Reshaping a minibinder for a response regulator domain

The starting design is a 79-residue minibinder that lays two helices against its target, a response regulatory domain-containing protein from the Parcubacteria group.

Target sequence: MKAFIIEDERMLLTALTAEFKKRGWEVVSAADGAEALALIRRRFQAHVVVLDLVLPKVDGFEVLRVLKGDPLLRKIPVVVLTNLSDETTIAAIVTAGGTDYMVKADYSLKETVGKIIEIAQRPKLNGEIKSQKPK

Starting binder: GEEERKERILDLGVETYKLLFRIARPIAESGVMSQREANAIAQRIFREIMREYGNNEEALKKVVEILAKILEAAEKANQ

Structure prediction before any mutation:
């Protein structure tokens, strides 16, 4: 199982990567939106994408649109992992084709990775957005 | 061991990050600034803390303790 993590904060990327690897997952990562798009254009294979919306260079919404606009790539679950939680942001996620989002600050590291793996392993839900809530 | 110490420091850094962004939320909800602005400030503070204290386990423990108290106060002010 492989996760593609797109996150510009190095400490968080390191922590997420370590937790996925503890659970037997492979990780590919990008630290900005331009790097993310470059990897997507190559032979890209992942079971889930973990995507921050606030990224340097290329905005995370543009990355989301690219992932959901391609007939082959849209089958890959995308979990938006961000600290933006206002109604305008949620509407923009839906407009870009997003179905799952989590607010970074609301979850422990283990909870975050556990829920992402859970999302990666469930049947696709047609067009519905799901907000993950902290316990 | 040195690996265990690095892991504890990483955990403290993640906790520092989470606390800063949780503090930013009531600031944004108050209307003083947008969520993007509050989060940008939180991110800058986080990076400065890690630049100064990122290899200092005891300093980071104190930072987490202080931020947790600030968060508690901020949540009470919004009740």
């Amino acid at each position: 199982m492989k996760a593609f993590i797109i996150e510009d904060e190095r400490m968080l990327l390191t922590a997420l990567t370590a937790e996925f690897k503890k659970r037997g997952w492979e990780v590919v990562s990008a630290a900005d939106g331009a790097e993310a798009l470059a990897l997507i254009r190559r032979r890209f294979q992942a079971h889930v994408v973990v995507l921050d919306l606030v990224l340097p260079k290329v905005d995370g919404f543009e990355v989301l649109r690219v992932l959901k606009g391609d007939p082959l790539l849209r089958k890959i679950p995308v979990v938006v992992l961000t600290n933006l939680s206002d109604e305008t942001t949620i509407a923009a996620i839906v407009t870009a084709g997003g179905t799952d989002y989590m607010v970074k600050a609301d979850y422990s590291l283990k909870e975050t990775v556990g829920k992402i793996i859970e999302i990666a392993q469930r049947p696709k839900l047609n067009g519905e957005i799901k907000s993950q809530k902290p316990k | 061991g040195e690996e265990e110490r690095k892991e504890r420091i990483l955990d403290l850094g993640v906790e520092t990050y989470k606390l800063l962004f949780r503090i930013a939320r009531p600031i944004a909800e108050s209307g003083v600034m947008s969520q993007r602005e509050a989060n940008a400030i939180a991110q800058r503070i986080f990076r400065e803390i890690m630049r100064e204290y990122g290899n200092n386990e005891e300093a980071l423990k104190k930072v987490v303790e202080i931020l947790a108290k600030i968060l508690e106060a901020a949540e009470k002010a919004n009740q």

The binder's first helix runs past the target's Met11 and Ala15 and the stretch from Lys104 to Asp106. Its second helix meets two target loops, one carrying Asp8 and Glu9, the other Asn83 to Ser85. All structures and changes in binding here are computed, not measured. Each variant is made from, and compared with, the best binder so far, called the parent sequence.

1. What happens with tryptophan in place of Tyr17, a first-helix residue that rests against target Glu9, Leu12 and Lys104 and hydrogen-bonds to Asn83 and Lys104? Prediction: The variant ranks far worse. No reliable binding arrangement emerges, perhaps because the double ring is too bulky for this site.

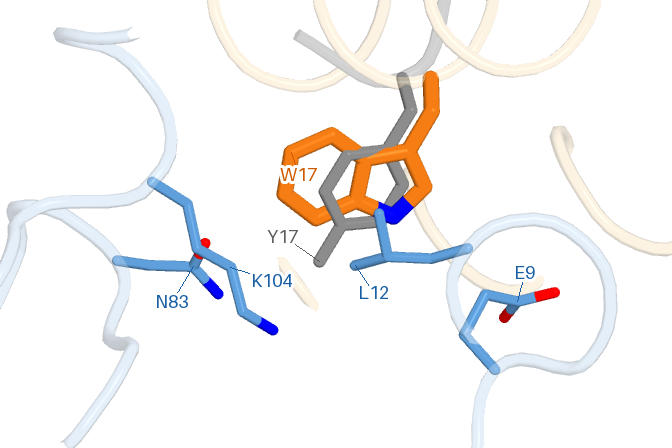
Tryptophan (orange) in place of Tyr17 (gray), with target Glu9, Leu12, Asn83 and Lys104 (blue). Only one of the repeated predictions is pictured each time, with dashes for its possible hydrogen bonds; the text follows the consensus of the predictions, so the two can differ.

2. How does flexible methionine fare in place of the same Tyr17, between target Leu12, Asn83 and Lys104? Prediction: It ranks far worse, leaving the binder's placement uncertain. Methionine offers neither a ring nor a good hydrogen-bonding group, and either may be missed.

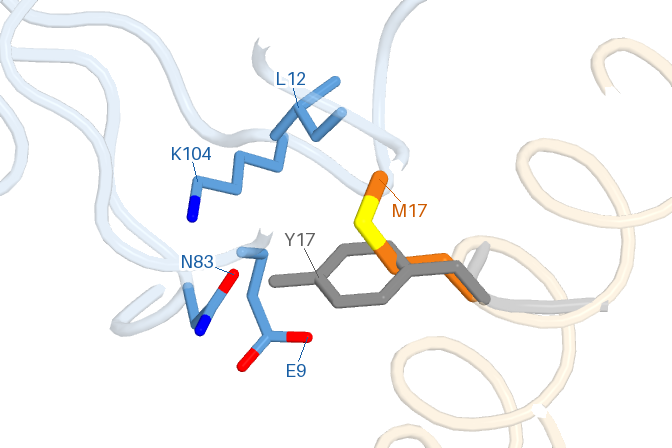
Methionine in place of Tyr17, with target Glu9, Leu12, Asn83 and Lys104.

3. What about leucine in place of Val14, phenylalanine in place of Arg22 and tyrosine in place of Arg25? Along the first helix, the originals respectively graze target Met11 and Ala15, lean on Ala105 and form a salt bridge with Asp106. Prediction: The trio ranks far worse, with no dependable fit. Losing the salt bridge may contribute, but the effects cannot be separated.

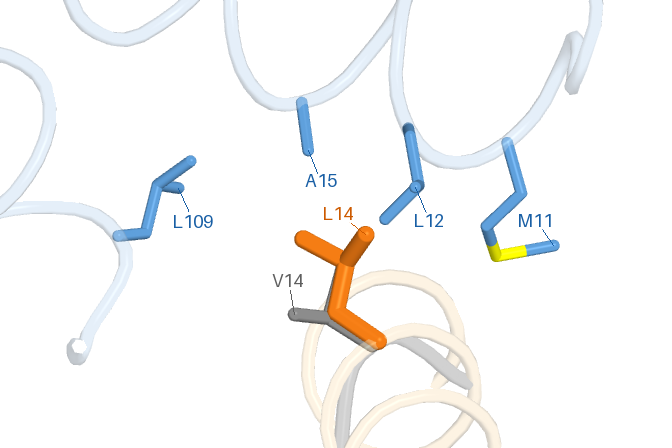
Leucine in place of Val14, overlaid on the parent's pose, with target Met11, Ala15 and Leu109.

4. The first helix's Phe21 lies against target Asn83. What does asparagine do in its place? Prediction: The design ranks far worse and finds no clear seat. A broad ring probably covers this loop better than a small amide, even though its neighbour is polar.

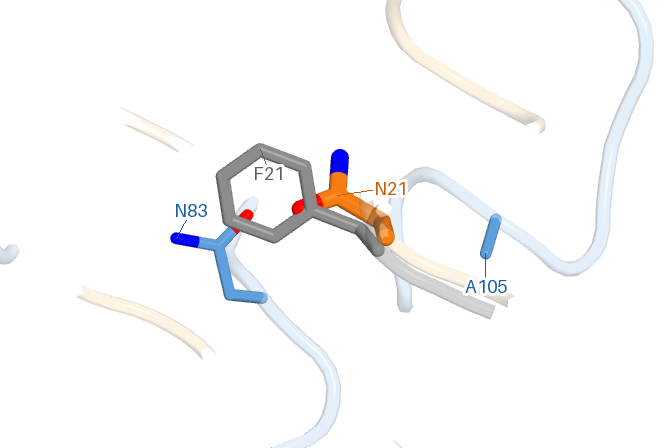
Asparagine in place of Phe21, with target Asn83 and Ala105.

5. What follows from leucine in place of Phe21, glutamine in place of Arg25 and aspartate in place of the second helix's Arg36? The originals meet target Asn83, Asp106 and Leu84, respectively. Prediction: This variant ranks far worse, and its contacts are uncertain. The lost ring, the lost salt bridge or the reversed charge could be responsible.

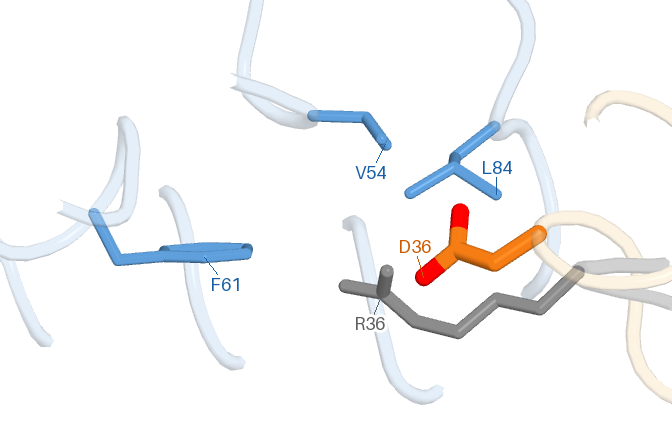
Aspartate in place of Arg36, overlaid on the parent's pose, with target Val54, Phe61 and Leu84.

6. Gly13, on the first helix, only brushes target Met11. How does aspartate do in its place? Prediction: It ranks far worse, without a convincing complex. A charged side chain is plausibly unwelcome so close to a hydrophobic one.

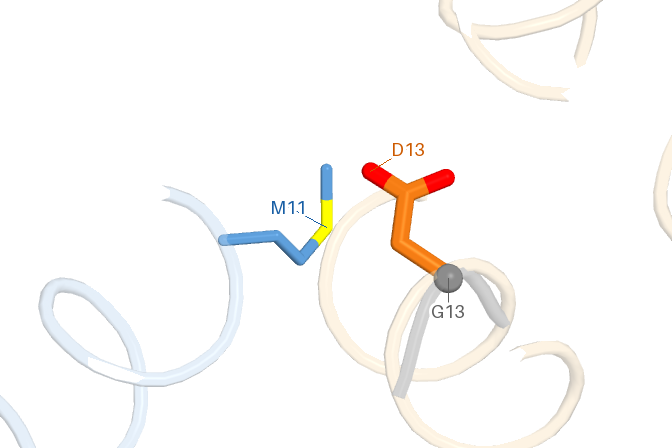
Aspartate in place of Gly13, overlaid on the parent's pose, with target Met11.

7. What of isoleucine in place of Val14, leucine in place of Arg22 and aspartate in place of Asn39? The valine skims target Met11 and Ala15, the arginine touches Ala105, and the second-helix asparagine hydrogen-bonds to Asn83's backbone. Prediction: Together they rank far worse, with no settled placement. Aspartate cannot donate a hydrogen bond as asparagine can, which is one possible cause.

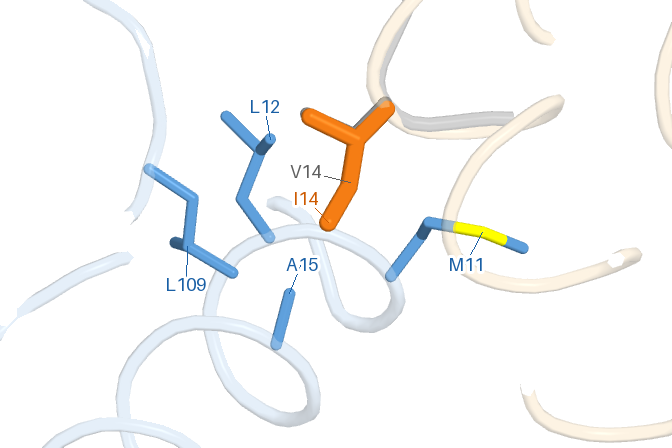
Isoleucine in place of Val14, overlaid on the parent's pose, with target Met11, Ala15 and Leu109.

8. Lys18, on the first helix, rests on target Ala105. What comes of asparagine in its place? Prediction: The variant ranks far better and becomes the parent sequence. Asn18 keeps that contact and adds a hydrogen bond to the backbone of target Tyr107. The short amide probably holds a polar group at a suitable distance, with less flexibility to give up than lysine.

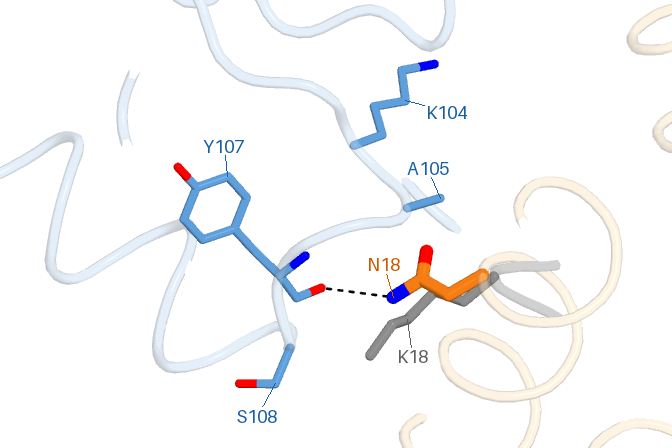
Asparagine in place of Lys18, with target Lys104, Ala105, Tyr107 and Ser108.

9. What happens with asparagine in place of Asp11, proline in place of Val14 and isoleucine in place of Arg47? In that order, the originals graze target Leu109, touch Met11 and form salt bridges with Asp8 and Glu9. Prediction: The combination ranks far worse and cannot be placed reliably. Proline may distort the first helix, and isoleucine cannot pair with acids, but neither effect is isolated.

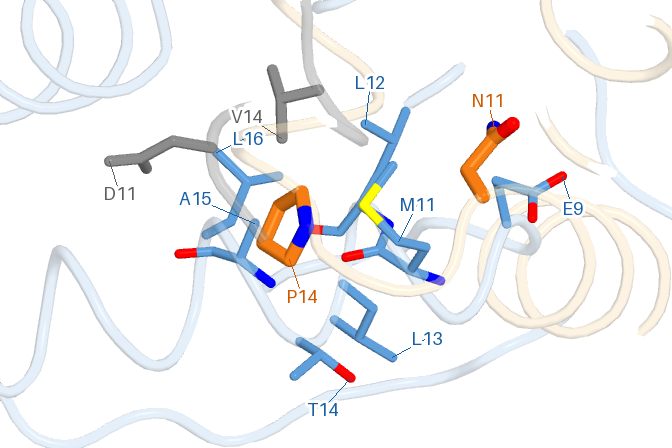
Proline in place of Val14 and asparagine in place of Asp11, overlaid on the parent's pose, with target Met11, Leu12 and Ala15.

10. How about arginine in place of Gln35, a second-helix residue that touches target Leu84 and hydrogen-bonds to Ser85's backbone and side chain? Prediction: It ranks worse. Arg35 lies against Ser85 without those bonds, while binder Arg36 loses target Leu84 and binder Val14 gains target Leu109. Glutamine's amide seems better matched to this loop.

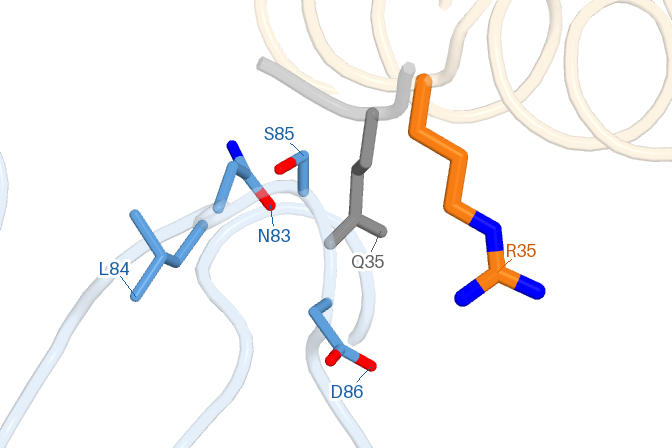
Arginine in place of Gln35, with target Asn83 through Asp86.

11. And proline in place of Arg36, which leans on target Leu84? Prediction: The design ranks worse. Pro36 hardly reaches the leucine, suggesting that arginine's long hydrocarbon stem supplies useful packing.

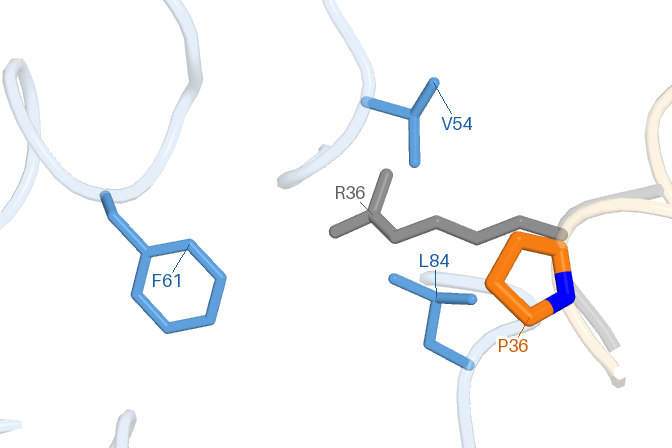
Proline in place of Arg36, with target Val54, Phe61 and Leu84.

12. Binder Tyr17 now contacts target Leu12 and Lys104 and hydrogen-bonds to Asn83 and Lys104. What does phenylalanine in its place do, removing only the hydroxyl? Prediction: It ranks far worse, with no trustworthy arrangement. A ring alone appears insufficient without a hydrogen-bonding group.

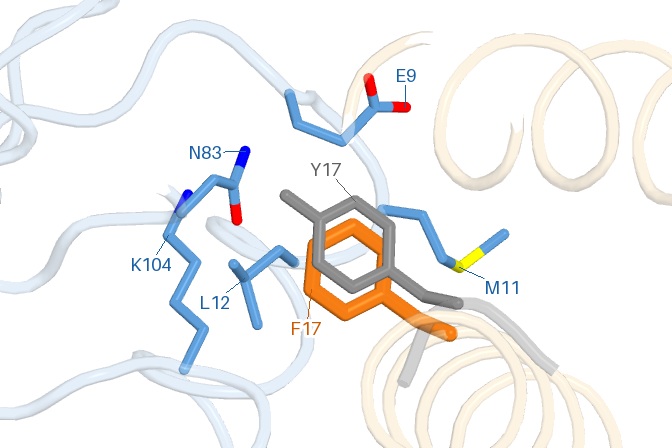
Phenylalanine in place of Tyr17, with target Leu12, Asn83 and Lys104.

13. What about methionine in place of Leu10, which nestles from the first helix against target Met11, Thr14 and Ala15? Prediction: This mutation ranks worse. Met10 touches the same residues, so the contacts do not explain the difference.

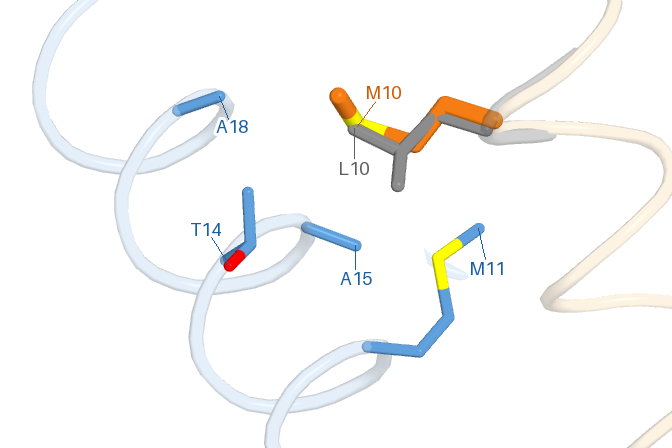
Methionine in place of Leu10, with target Met11, Thr14, Ala15 and Ala18.

14. How does alanine fare in place of Leu10, on that same patch of target helix? Prediction: It ranks far worse. Ala10 keeps only a glancing contact with target Ala15, its methyl group apparently too short to fill the space.

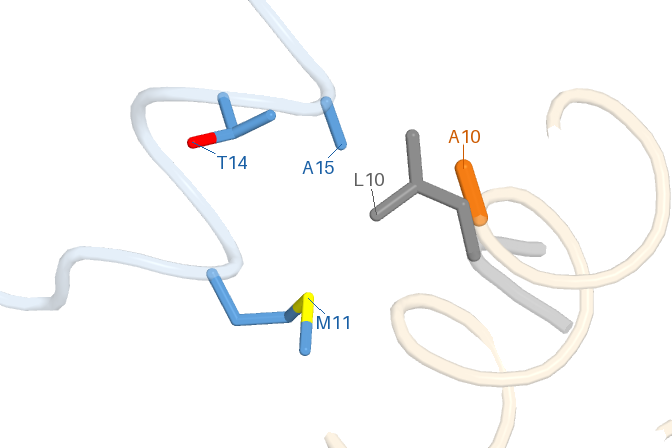
Alanine in place of Leu10, with target Met11, Thr14 and Ala15.

15. What results from leucine in place of Val14, glutamate in place of Gln35 and leucine in place of Phe46? The valine meets target Met11, the glutamine Leu84 and Ser85, and the phenylalanine Glu9 and Met11. Prediction: The set ranks far worse, its position unresolved. Altered packing around Met11 or the loss of glutamine's hydrogen-bond donor might contribute.

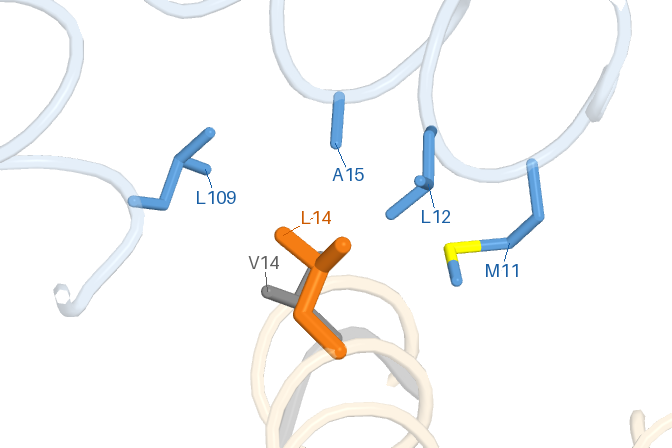
Leucine in place of Val14, overlaid on the parent's pose, with target Met11, Ala15 and Leu109.

16. What does tyrosine do in place of Arg22, which lies against target Ala105? Prediction: The variant ranks far worse and yields no dependable complex. A rigid ring may fit poorly here, or the positive charge may matter near target Asp106.

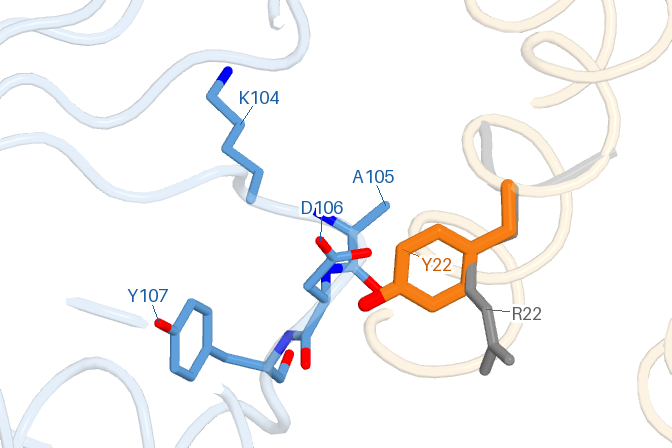
Tyrosine in place of Arg22, overlaid on the parent's pose, with target Lys104 through Tyr107.

17. What about histidine in place of Tyr17, with its packing against target Leu12 and Lys104 and its hydrogen bonds to Asn83 and Lys104? Prediction: It ranks better and joins Asn18 in the parent sequence. His17 keeps the packing and the bond to Asn83, though not the bond to Lys104. A compact ring that can hydrogen-bond to Asn83 would account for every result at this position.

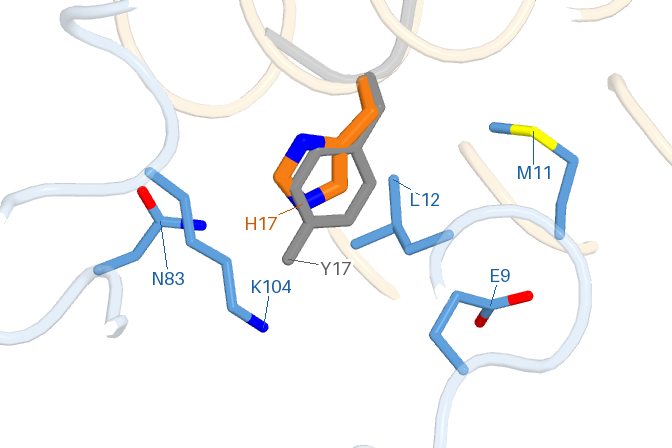
Histidine in place of Tyr17, with target Leu12, Asn83 and Lys104.

18. Phe46, on the second helix, covers target Glu9 and Met11. What happens with tyrosine in its place? Prediction: The design ranks far worse. Tyr46 keeps Glu9 but loses Met11, so the added hydroxyl may push the ring away from its hydrophobic partner.

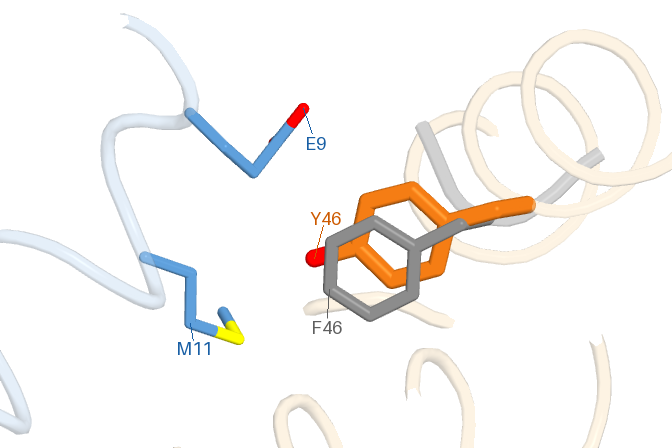
Tyrosine in place of Phe46, with target Glu9 and Met11.

19. What comes of arginine in place of Gln43, proline in place of Arg44 and lysine in place of Glu52, all on the second helix? Gln43 hydrogen-bonds to target Glu9, while the others make no lasting target contact. Prediction: The variant ranks better and becomes the parent sequence. Arg43 forms salt bridges with target Asp8 and Glu9, while Pro44 and Lys52 find no consistent partner. Binder Gln35 also gains a hydrogen bond to target Asn83's backbone, and binder Arg47 settles against Glu9. Charge pairing at the acidic loop is a plausible reason, though no mutation is tested alone.

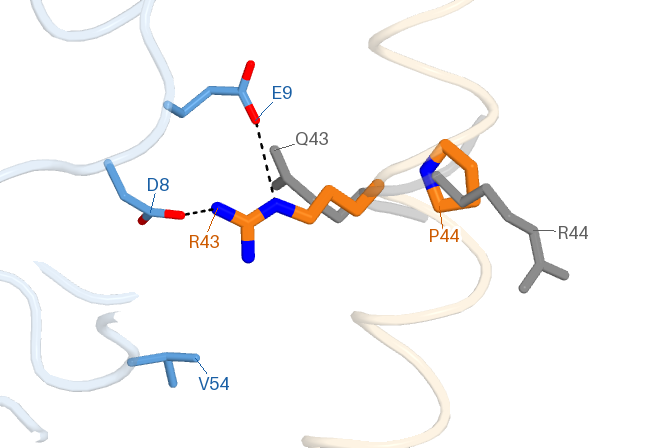
Arginine in place of Gln43 and proline in place of Arg44, with target Asp8, Glu9 and Val54.

The best design is variant 19, carrying His17, Asn18, Arg43, Pro44 and Lys52. It ranks far better than the start, and its interface is predicted with confidence.

Final binder: GEEERKERILDLGVETHNLLFRIARPIAESGVMSQREANAIARPIFREIMRKYGNNEEALKKVVEILAKILEAAEKANQ

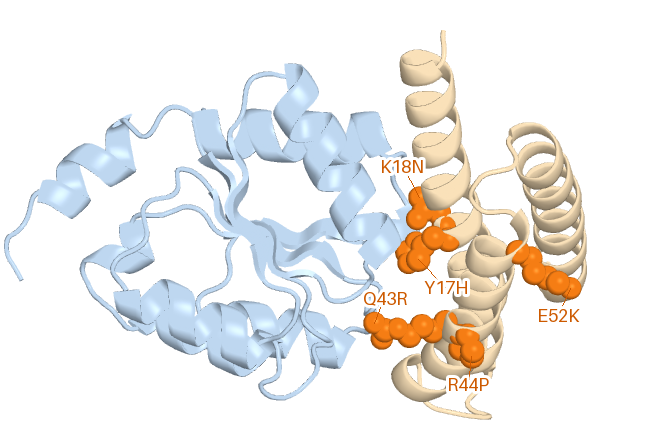
The final complex, with the target pale blue, the binder pale orange and the mutated side chains as orange spheres.

What, then, does this target want? On the binder's first helix, the predictions favor a compact polar ring at position 17 to reach target Asn83, and a short amide at 18 for the backbone of target Tyr107. Around these they favor leucine at 10, glycine at 13, phenylalanine at 21 and arginine at 22. On the second helix, they favor glutamine at 35 and arginine at 36 against the target's Asn83 to Ser85 loop, and phenylalanine at 46 against target Met11.

Arginines at 25, 43 and 47 facing the target's acids, and asparagine at 39, also appear suitable, although these positions change only in combinations. The predictions argue against a bulkier or nonpolar residue at 17, small residues at 10 or 21, aspartate at 13, and tyrosine at 22 or 46.